# Reading a Binding Surface, One Swap at a Time

The target was a HpcH/HpaI aldolase/citrate lyase domain-containing protein from Roseobacteraceae, a member of a family of enzymes best known for making and breaking carbon–carbon bonds. The sequence may be one domain of a larger protein.

Target sequence: MDFAILDQEHGSYGPDMLASLMAGFRNGRCQPIVRVPEIRRDAFLTPLELGAAGVLVPRVETADEARSIVDFCHYAPSGSRGVSTSRAHTRFSRVNPAEYLPQANAELLIGVQIETEAALGVLDDILSVEGIDMAFIGPSDLSVSCGISSKLTSPEMATHVDAILAACKRHGKFGALQTTDWESALALVPKGLNVISATTDLAALQHGMKAALGALNTLSSAN

The site was a mostly greasy surface. Target helices supplied P15, L18, A19, W182, L186 and V189, and a target strand running from V195 to A198 offered an exposed edge. A few charged residues, among them D16, R26 and E183, sat around it.

The binder was a 63-residue miniprotein with one helix followed by four strands.

Starting binder: SSLEEKIEEKLRELGYDASEFTIEAGGKTWTVRIIRDEDYPIIEQIILENEDGDKLVIIKYNN

The two are predicted to dock like this:
């Protein structure tokens, strides 16, 4: 199953446009990851009921926020997501809740964007939260928050990126980075980088990311 | 970047539909696999793996 990122924070996607895009993806092989602009229950429910394969949440700064994200995205017992089993995420068919709910929780990708100076002070608190799968580093947004160069080769940015990736590695989470500097990214692999998104487009499609993360999990289990 | 240039050079040598080859980068030999999806051709997944078990997935936006 392939997936792509649909960005509601910076895109002009209204509810009808999002539903149309998600319907196309459900009929194809790609299941999208949706970037959610706020940590509010209703902000997650819409894309999840439309069948998003995961969520990416900007500006996460506390463990309480990370726990709220998991709570809003997961069905009981690990969360309080409301149940509706006859909508797009179930392909408009009735399903047995006892079978569907645990599978939906297990299959959902939850990513957090670490992009503020405040978040850098509490990385372990955020990334230790069960249910968070991945940290995503956008150097442009991080550089604005910290007042530093966005280049991966700058000493201050390198220090922050290293710290985020080290925290991912400590807690068994995937490290992801937005960059077109593939050579610098390659040097980060031993430090915990698993994935890069080589585009700046807000509607960027991360085709095959779920399959790629599965391959990384298989290799990590063998080692 | 020199990594992207090395991959591009190999594609020019082998043909742009090549899906597996090796390159030298960062003092190591990397096996490169390129996954293309006919349903979503504007995105490619480039997977680099070396003998030490290091792995990097690059989500590349094609156009």
């Amino acid at each position: 199953m392939d997936f792509a990122i649909l960005d509601q924070e910076h895109g002009s996607y209204g509810p009808d446009m999002l539903a149309s895009l998600m319907a196309g993806f459900r009929n194809g092989r790609c299941q999208p990851i949706v970037r959610v602009p706020e940590i509010r229950r209703d902000a997650f429910l819409t894309p999840l009921e439309l069948g998003a394969a995961g969520v990416l949440v900007p500006r996460v700064e506390t463990a309480d926020e990370a726990r709220s994200i998991v709570d809003f995205c997961h069905y009981a017992p690990s969360g309080s997501r409301g149940v509706s089993t006859s909508r797009a995420h179930t392909r408009f068919s009735r399903v047995n809740p006892a079978e569907y709910l645990p599978q939906a929780n297990a299959e959902l990708l939850i990513g957090v964007q670490i992009e503020t100076e405040a978040a850098l002070g509490v990385l372990d608190d955020i990334l230790s939260v069960e249910g968070i799968d991945m940290a995503f580093i956008g150097p442009s947004d991080l550089s604005v928050s910290c007042g530093i160069s966005s280049k991966l080769t700058s000493p201050e940015m390198a220090t922050h990126v290293d710290a985020i990736l080290a925290a991912c590695k400590r807690h068994g989470k995937f490290g992801a980075l937005q960059t077109t500097d593939w050579e610098s990214a390659l040097a980060l692999v031993p430090k915990g980088l698993n994935v890069i998104s080589a585009t700046t487009d807000l509607a960027a499609l991360q085709h095959g990311m779920k399959a790629a993360l599965g391959a990384l999990n298989t290799l990590s289990s063998a080692n | 970047s020199s990594l992207e240039e090395k991959i591009e050079e190999k594609l020019r040598e082998l043909g742009y539909d090549a899906s597996e080859f090796t390159i030298e980068a960062g003092g190591k030999t990397w096996t490169v696999r390129i996954i293309r999806d006919e349903d979503y051709p504007i995105i490619e997944q480039i997977i680099l793996e070396n003998e030490d078990g290091d792995k990097l997935v690059i989500i590349k936006y094609n156009n």

In the starting model, the binder's helix 1 lay near the target's W182, and its strand 4 paired backbone to backbone with the target's N194, I196 and A198. Every structure and every verdict here came out of a computer prediction; nothing was measured at the bench. Each candidate was compared with the baseline, meaning the best design so far.

## 1. S2→E/L3→V/L56→H

Two of these swaps sat on helix 1. The binder's S2 hydrogen-bonded to the target's E183, while L3 rested against W182 and L186 and made a backbone hydrogen bond to E183. The third residue, L56 on strand 4, nestled among L186, V189 and L193.

The predicted grip of this variant on the target loosened greatly, so the baseline stayed put. The model could not settle on a trustworthy arrangement, which left no new contacts to read. Polar histidine probably suited the greasy surroundings of L56 poorly, but the three swaps were never separated.

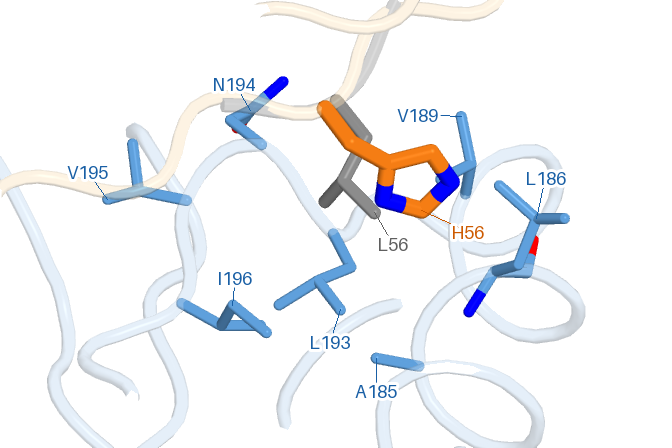
Close-up of L56→H, the variant laid onto the earlier design's pose, with the old side chain gray, the new one orange and target residues, including L186, V189 and L193, blue. Each close-up shows one of several predicted models, with close polar atoms joined by dashes; the discussion ignores those that don't recur across predictions.

## 2. I43→Y/L48→V

The binder's I43, in a loop, leaned on the target's H207. L48, on strand 3, only grazed L186.

Following I43→Y/L48→V, the complex was predicted to be about equally stable, and the baseline was kept. The binder shifted, and Y43 now met the target's A4, F25 and C30, while V48 still only grazed L186. The binder's D37 and Y40 gained hydrogen bonds to the backbone of R29 and G24, but Y40 left H207 and D54 left V189. Perhaps the gains and losses cancelled.

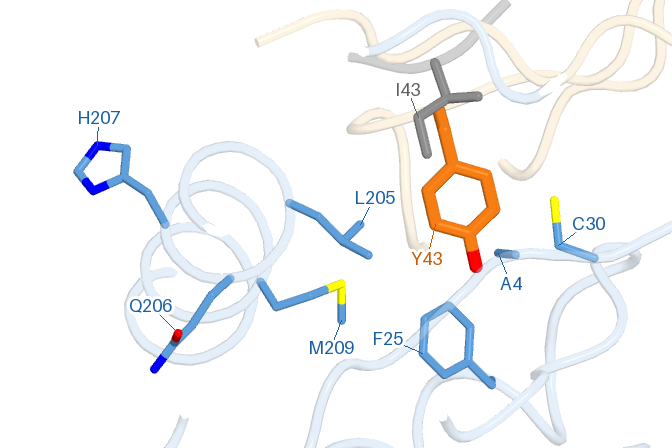
Close-up of I43→Y with target residues including A4, F25, C30 and H207.

## 3. K55→Y/Y61→Q/N62→H

The binder's K55, on strand 4, lay against the target's L219. Y61, in the loop after it, touched T199, and its neighbor N62 had no steady partner.

From what the model said, this trio likely enhanced binding, and all three swaps were carried into the baseline. The pose shifted. Y55 now rested against the target's P15 and N194 and hydrogen-bonded to N194, whereas Q61 merely skimmed T200 and H62 remained without a steady contact. A likely reason is that tyrosine offers both an aromatic ring and a polar hydroxyl, though the trio was tested only as a set.

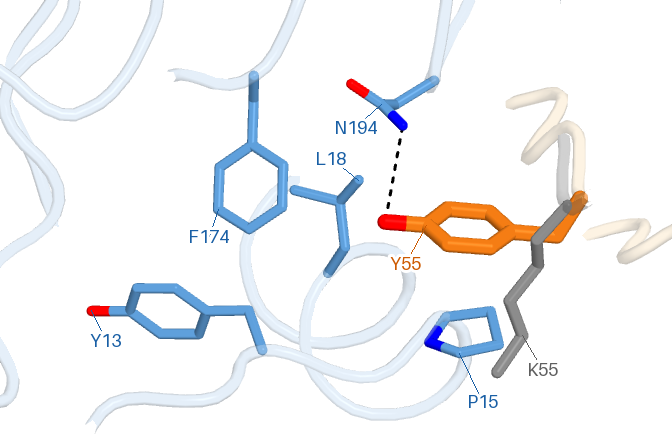
Close-up of K55→Y, the old binder laid onto the new pose, with target residues including P15, L18 and N194.

## 4. E4→Q/I7→S/R12→K

All three residues were on the binder's helix 1. E4 and I7 both leaned on the target's W182, and R12 made no steady contact.

Think of this set as a large predicted downgrade to binding; the baseline was unchanged. Q4 still met W182, but S7 scarcely reached it, and K12 touched nothing steadily. The binder's L3 and K60 also came away from W182. Serine is small and polar, so it probably made a poor replacement for isoleucine beside that large aromatic residue.

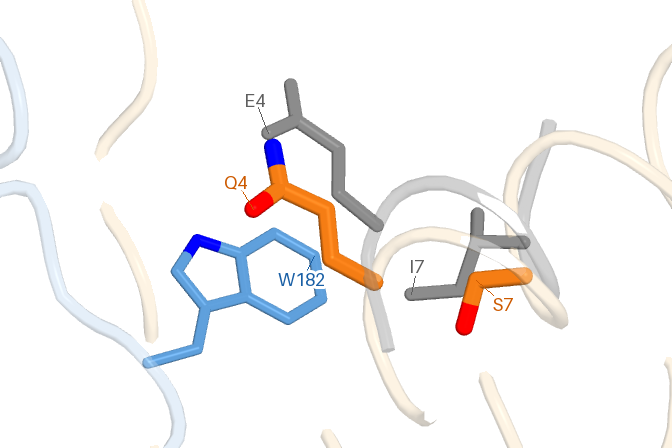
Close-up of E4→Q and I7→S, the old binder laid onto the new pose, with the target's W182.

## 5. L3→F/R33→T/Y40→H

The binder's L3 sat against the target's W182 and L186, with its backbone hydrogen bond to E183. R33, on strand 2, formed a salt bridge with D16. Y40, in a loop, had no steady contact.

The grip of this variant was predicted to loosen, and the baseline held. F3 covered W182, E183 and L186, and H40 stacked up a new contact and a hydrogen bond with the target's H207. T33, however, met nothing. Uncharged threonine cannot form a salt bridge with D16, which may have outweighed the gains, although the phenylalanine could also have contributed.

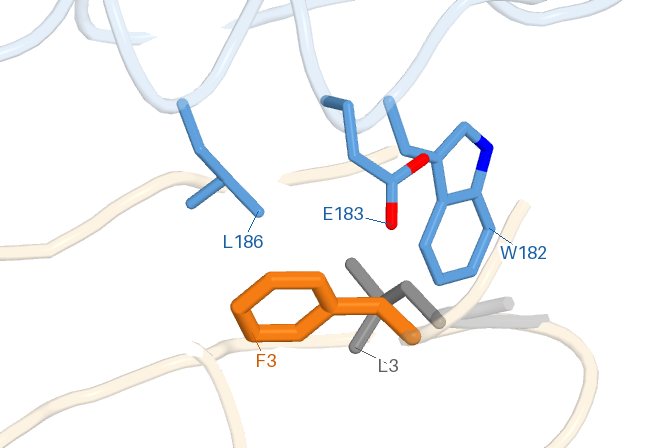
Close-up of L3→F, the old binder laid onto the new pose, with the target's W182, E183 and L186.

## 6. G26→L/D54→E

The binder's G26 was a loop residue with no steady contact. D54, on strand 4, rested against the target's V189.

Following G26→L/D54→E, the complex was predicted to be more stable, and both swaps joined the baseline. L26 now lay against the target's L186 and A187, and E54 kept its place beside V189. The binder's L3 also picked up contact with E183. Leucine probably added useful greasy surface where glycine had no side chain, but the share owed to D54→E is unknown.

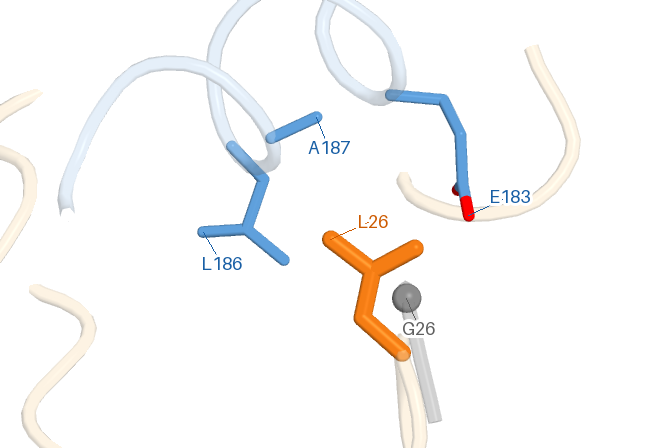
Close-up of G26→L with the target's E183, L186 and A187.

## 7. E4→M/L56→R

The binder's E4 still leaned on the target's W182. L56 was by now deeply engaged, touching A185, L186, V189, L193 and V195.

From what the model said, this pair likely diminished binding by a wide margin, and the baseline was retained. No dependable placement emerged, so there were no new contacts to compare. Arginine's charge was probably unwelcome among so many greasy neighbors, though E4→M came along with it.

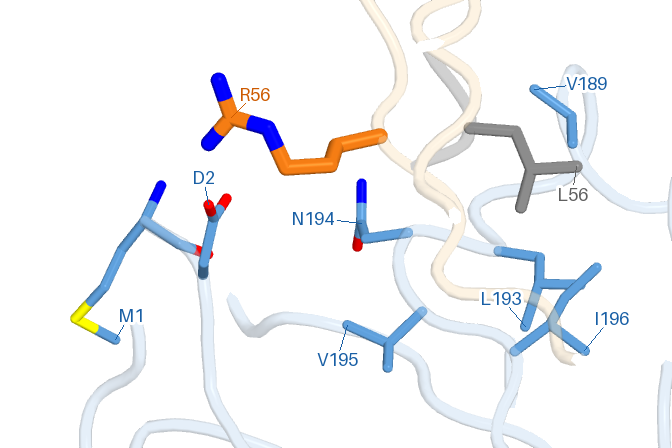
Close-up of L56→R with target residues including V189, L193, V195 and I196.

## 8. E4→Q/Q45→I

E4 was again the helix residue beside the target's W182. The binder's Q45, on strand 3, touched A19 and A23, and its side chain hydrogen-bonded to the backbone of S20.

Think of this pair as a large predicted downgrade to binding; neither swap was kept. Once more the model gave no reliable pose. Isoleucine's side chain cannot hydrogen-bond as glutamine's can, which may have mattered, but the pair does not show which swap did the harm.

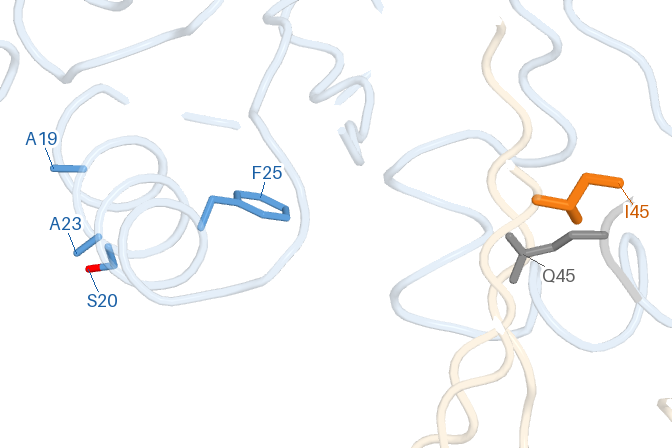
Close-up of Q45→I with the target's A19, S20, A23 and F25.

## 9. Y55→I/V57→I/I58→K

These were three strand 4 residues. The binder's Y55 touched the target's P15, L18 and N194. V57 met P15, L18, A19 and V195 while its backbone paired with N194 and I196. I58 leaned on W182 and I196.

The predicted grip of this variant loosened greatly, leaving the baseline as it was. The pose shifted: I55 moved to L216, and I57 kept its backbone pairing but now touched M209. K58 held on to W182 and I196. Elsewhere, the salt bridge between the binder's R33 and the target's D16 was lost. Isoleucine lacks tyrosine's ring and hydroxyl, a plausible part of the problem.

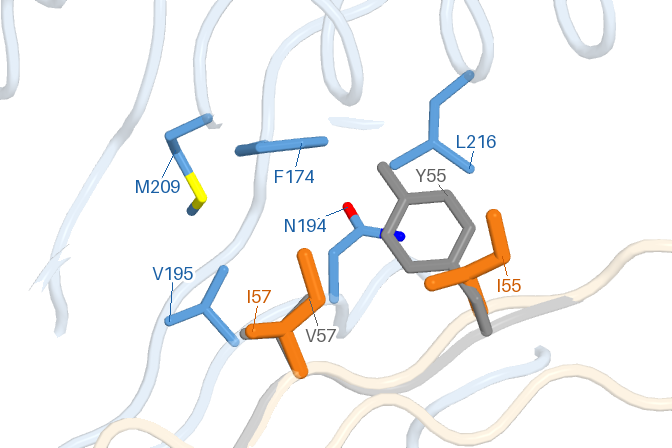
Close-up of V57→I and Y55→I, the old binder laid onto the new pose, with target residues including N194, V195, M209 and L216.

## 10. Y40→N/Y55→E

The binder's Y40 now touched the target's F25 and C30. Y55 sat against P15, L18 and N194.

Following Y40→N/Y55→E, the complex was predicted to be less stable, and the baseline stood. After a shift in pose, N40 only skimmed H207, and E55 made glancing contact with V189, L193 and N194. The binder's R33 lost its salt bridge to D16, and Q45 left A19. Both swaps removed an aromatic ring, which probably cost contact surface.

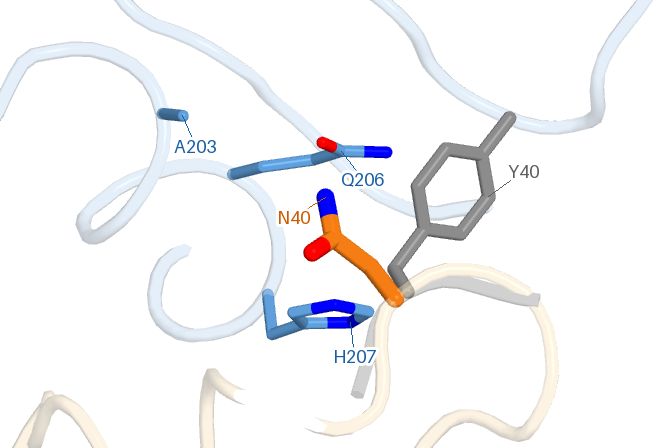
Close-up of Y40→N, the old binder laid onto the new pose, with the target's A203, Q206 and H207.

## 11. L3→I/Y55→L

The binder's L3 touched the target's W182, E183 and L186 and made its backbone hydrogen bond to E183. Y55 held its place by P15, L18 and N194.

From what the model said, this pair likely diminished binding severely, so neither swap went forward. I3 met the same three target residues but lost the backbone hydrogen bond. L55 only brushed V189, L193 and N194, and the R33–D16 salt bridge disappeared as the pose shifted. Leucine is greasy but has neither ring nor hydroxyl, so greasiness alone may not have been enough at position 55.

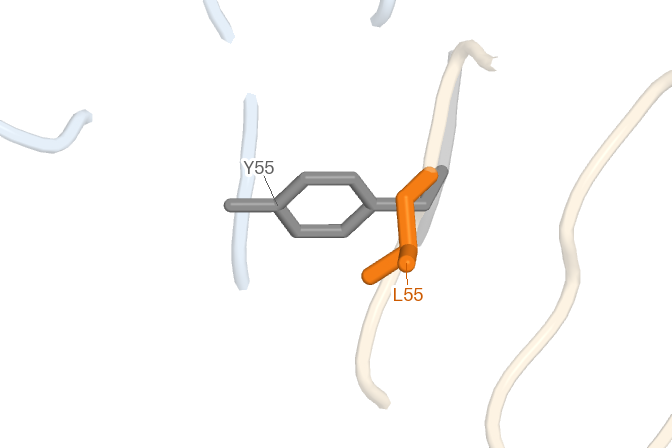
Close-up of Y55→L, the old binder laid onto the new pose, with no target residue close enough to be drawn.

## 12. S1→K/W30→M/D37→I

The binder's S1, at the very start of the chain, grazed the target's D181, W182 and E183. W30, on strand 2, rested against L186, and D37, in a loop, touched F25.

Think of this trio as a predicted downgrade to binding; the baseline was kept. K1 still grazed E183 and M30 still met L186, but I37 had no steady partner. The binder's S2 lost its hydrogen bond to E183, L26 left A187, and E54 left V189. The losses were spread out, and the contacts do not single out a cause.

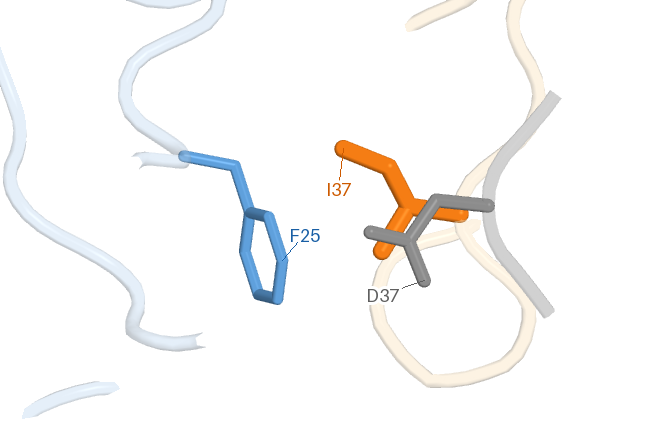
Close-up of D37→I with the target's F25.

## 13. Y40→G/Y55→T

The same two binder tyrosines were changed again: Y40 beside the target's F25 and C30, and Y55 beside P15, L18 and N194.

The grip of this variant was predicted to loosen, and the baseline remained. G40 only skimmed M1 and D2, while T55 turned up against L216 and L219 in a shifted pose. The R33–D16 salt bridge was gone, as was Q45's contact with A19. Glycine and threonine are much smaller than tyrosine, so lost reach is a reasonable guess.

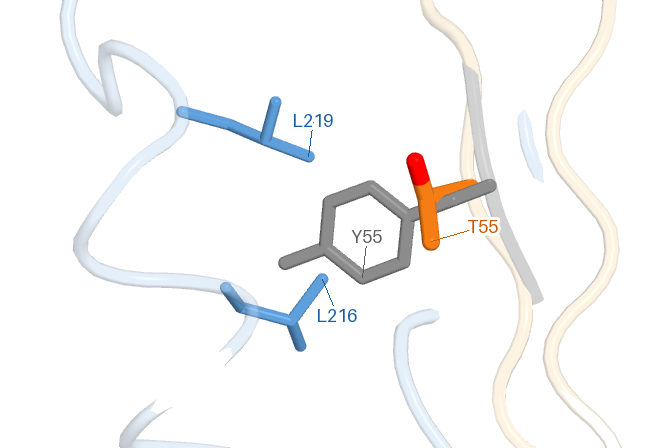
Close-up of Y55→T, the old binder laid onto the new pose, with the target's L216 and L219.

## 14. E44→N/K60→I

The binder's E44, on strand 3, had no steady contact. K60, on strand 4, lay against the target's W182.

Following E44→N/K60→I, the complex was predicted to be more stable, and both swaps entered the baseline. N44 touched and hydrogen-bonded to the target's R26, and I60 stayed against W182. On the binder's helix, E4 gained a hydrogen bond to T200, and both E4 and I7 reached L205. In exchange, Y40 let go of F25 and C30. Greasy isoleucine probably suited the tryptophan well, though the two swaps were not tested apart.

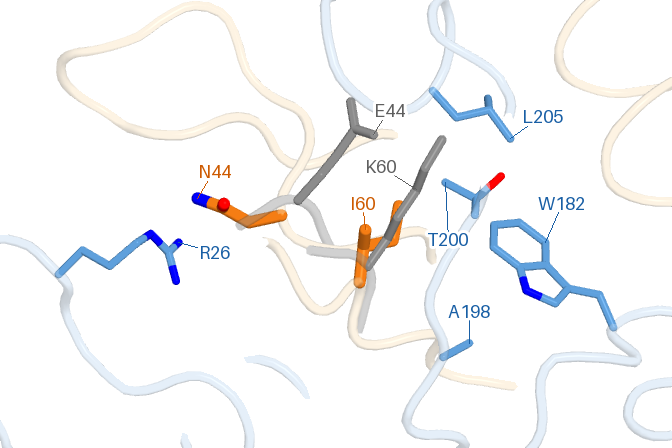
Close-up of K60→I and E44→N, the old binder laid onto the new pose, with target residues including R26, W182, T200 and L205.

## 15. S1→M/Y16→E/Q61→Y

The binder's S1 grazed the target's W182 and E183, and Y16, in a loop, touched A204. Q61 had become well engaged: it hydrogen-bonded to S197, and paired its backbone with A198 while resting against it.

From what the model said, this trio likely diminished binding, and the baseline carried on unchanged. M1 had no steady contact, and E16 only skimmed M209. Y61 leaned on S197 and kept the backbone pairing, but not the hydrogen bond to S197. The binder's E4 also lost T200 and L205. Exchanging Y16's ring for a charged side chain may have hurt near A204, but the cause remains shared.

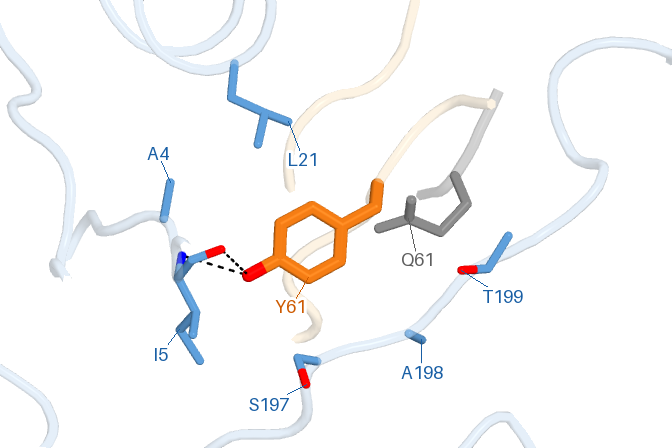
Close-up of Q61→Y with target residues including L21, S197, A198 and T199.

## 16. L3→F/Q45→R

The binder's L3 rested against the target's W182, E183 and L186. Q45 lay against A19.

Think of this pair as a large predicted downgrade to binding; it was not carried forward. Yet F3 met the same three residues, and R45 touched A19, A23 and F25. The losses lay elsewhere: E4 let go of T200 and L205, and E8 left A204. Contacts at the swapped positions do not explain so large a drop; arginine's bulk and charge near the alanines offer only a tentative reason.

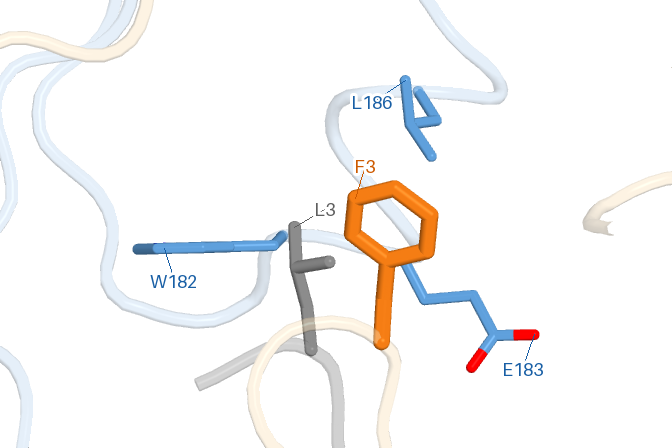
Close-up of L3→F with the target's W182, E183 and L186.

## 17. E4→H/E54→M

The binder's E4 touched the target's W182 and L205 and hydrogen-bonded to T200. E54 rested against V189 and P190.

The grip of this variant was predicted to loosen, so the baseline was untouched. H4 kept only W182, whereas M54 retained both of its neighbors. The binder's I7 left L205, and E8 and Y16 left A204. Losing the hydrogen bond to T200 may have weakened the helix's hold, although E54→M also removed a charge.

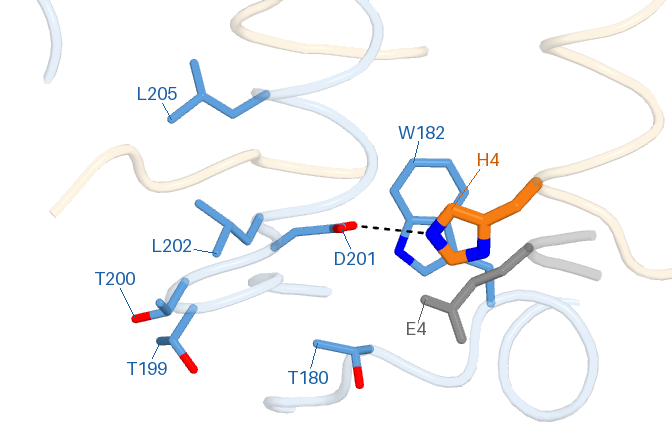
Close-up of E4→H with target residues including W182, T200 and L205.

## 18. I47→L/E54→V

The binder's I47, on strand 3, sat against the target's P15 and A19. E54 was still beside V189 and P190.

Following I47→L/E54→V, the complex was predicted to be far less stable, and the baseline kept its place. The binder adopted a different pose, with L47 against F3 and C30 and V54 touching only V189. Isoleucine and leucine are similar in size and greasiness, so the contacts show what moved but not why.

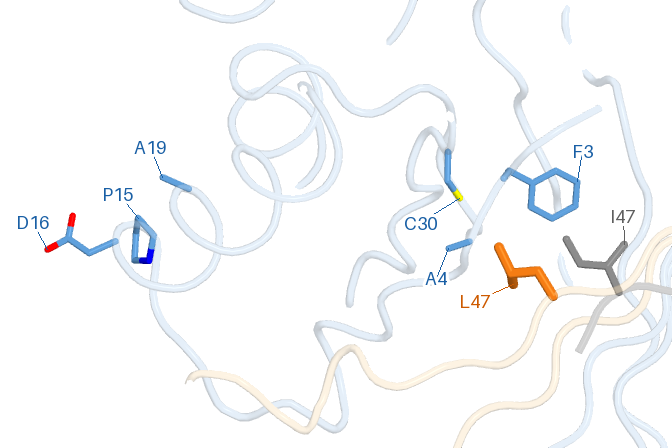
Close-up of I47→L with target residues including F3, P15, A19 and C30.

## The design that came through

The overall best was the baseline set by E44→N/K60→I. It also carried K55→Y/Y61→Q/N62→H and G26→L/D54→E, and was predicted to bind far better than the starting design.

Final binder: SSLEEKIEEKLRELGYDASEFTIEALGKTWTVRIIRDEDYPIINQIILENEDGEYLVIIIQHN

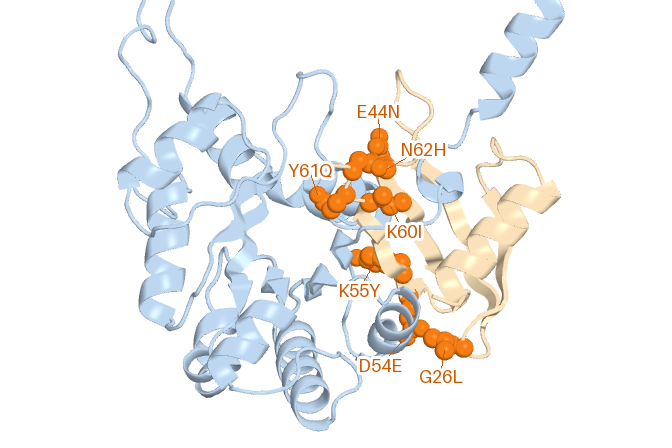
The whole final complex, with the target pale blue, the binder pale orange and the side chains that differ from the start as orange spheres.

## What this target wants from a binder

The predictions favored a greasy helix face against the target's W182, with leucine at binder position 3 and isoleucine at 7. Valine, isoleucine and phenylalanine at position 3 all appeared in losing sets, though never alone. Glutamate at position 4 also looked worth keeping, since glutamine, methionine and histidine each came with a loss. In the final model it reached T200 as well as W182 and L205.

On strand 4, tyrosine was favored at position 55, beside the target's P15 and N194. Isoleucine, leucine, threonine and glutamate there all accompanied losses. Position 56 called for a greasy side chain such as leucine; histidine and arginine both coincided with severe drops. Isoleucine at 60 and leucine at 26 arrived with gains, offering greasy surface to W182 and to L186 and A187.

Polar residues had their places too. Asparagine at 44 met the target's R26, and glutamine at 61 met S197. Arginine at 33 paired with D16, a salt bridge missing from several weaker candidates. Glutamine at 45 was favored over isoleucine or arginine, with the reason unsettled.

What the predictions advised against was charge in the pocket around L56, small polar residues facing W182, and trading Y55 for something merely greasy. Because every swap traveled with at least one other, these are leanings to test one at a time, and then at the bench.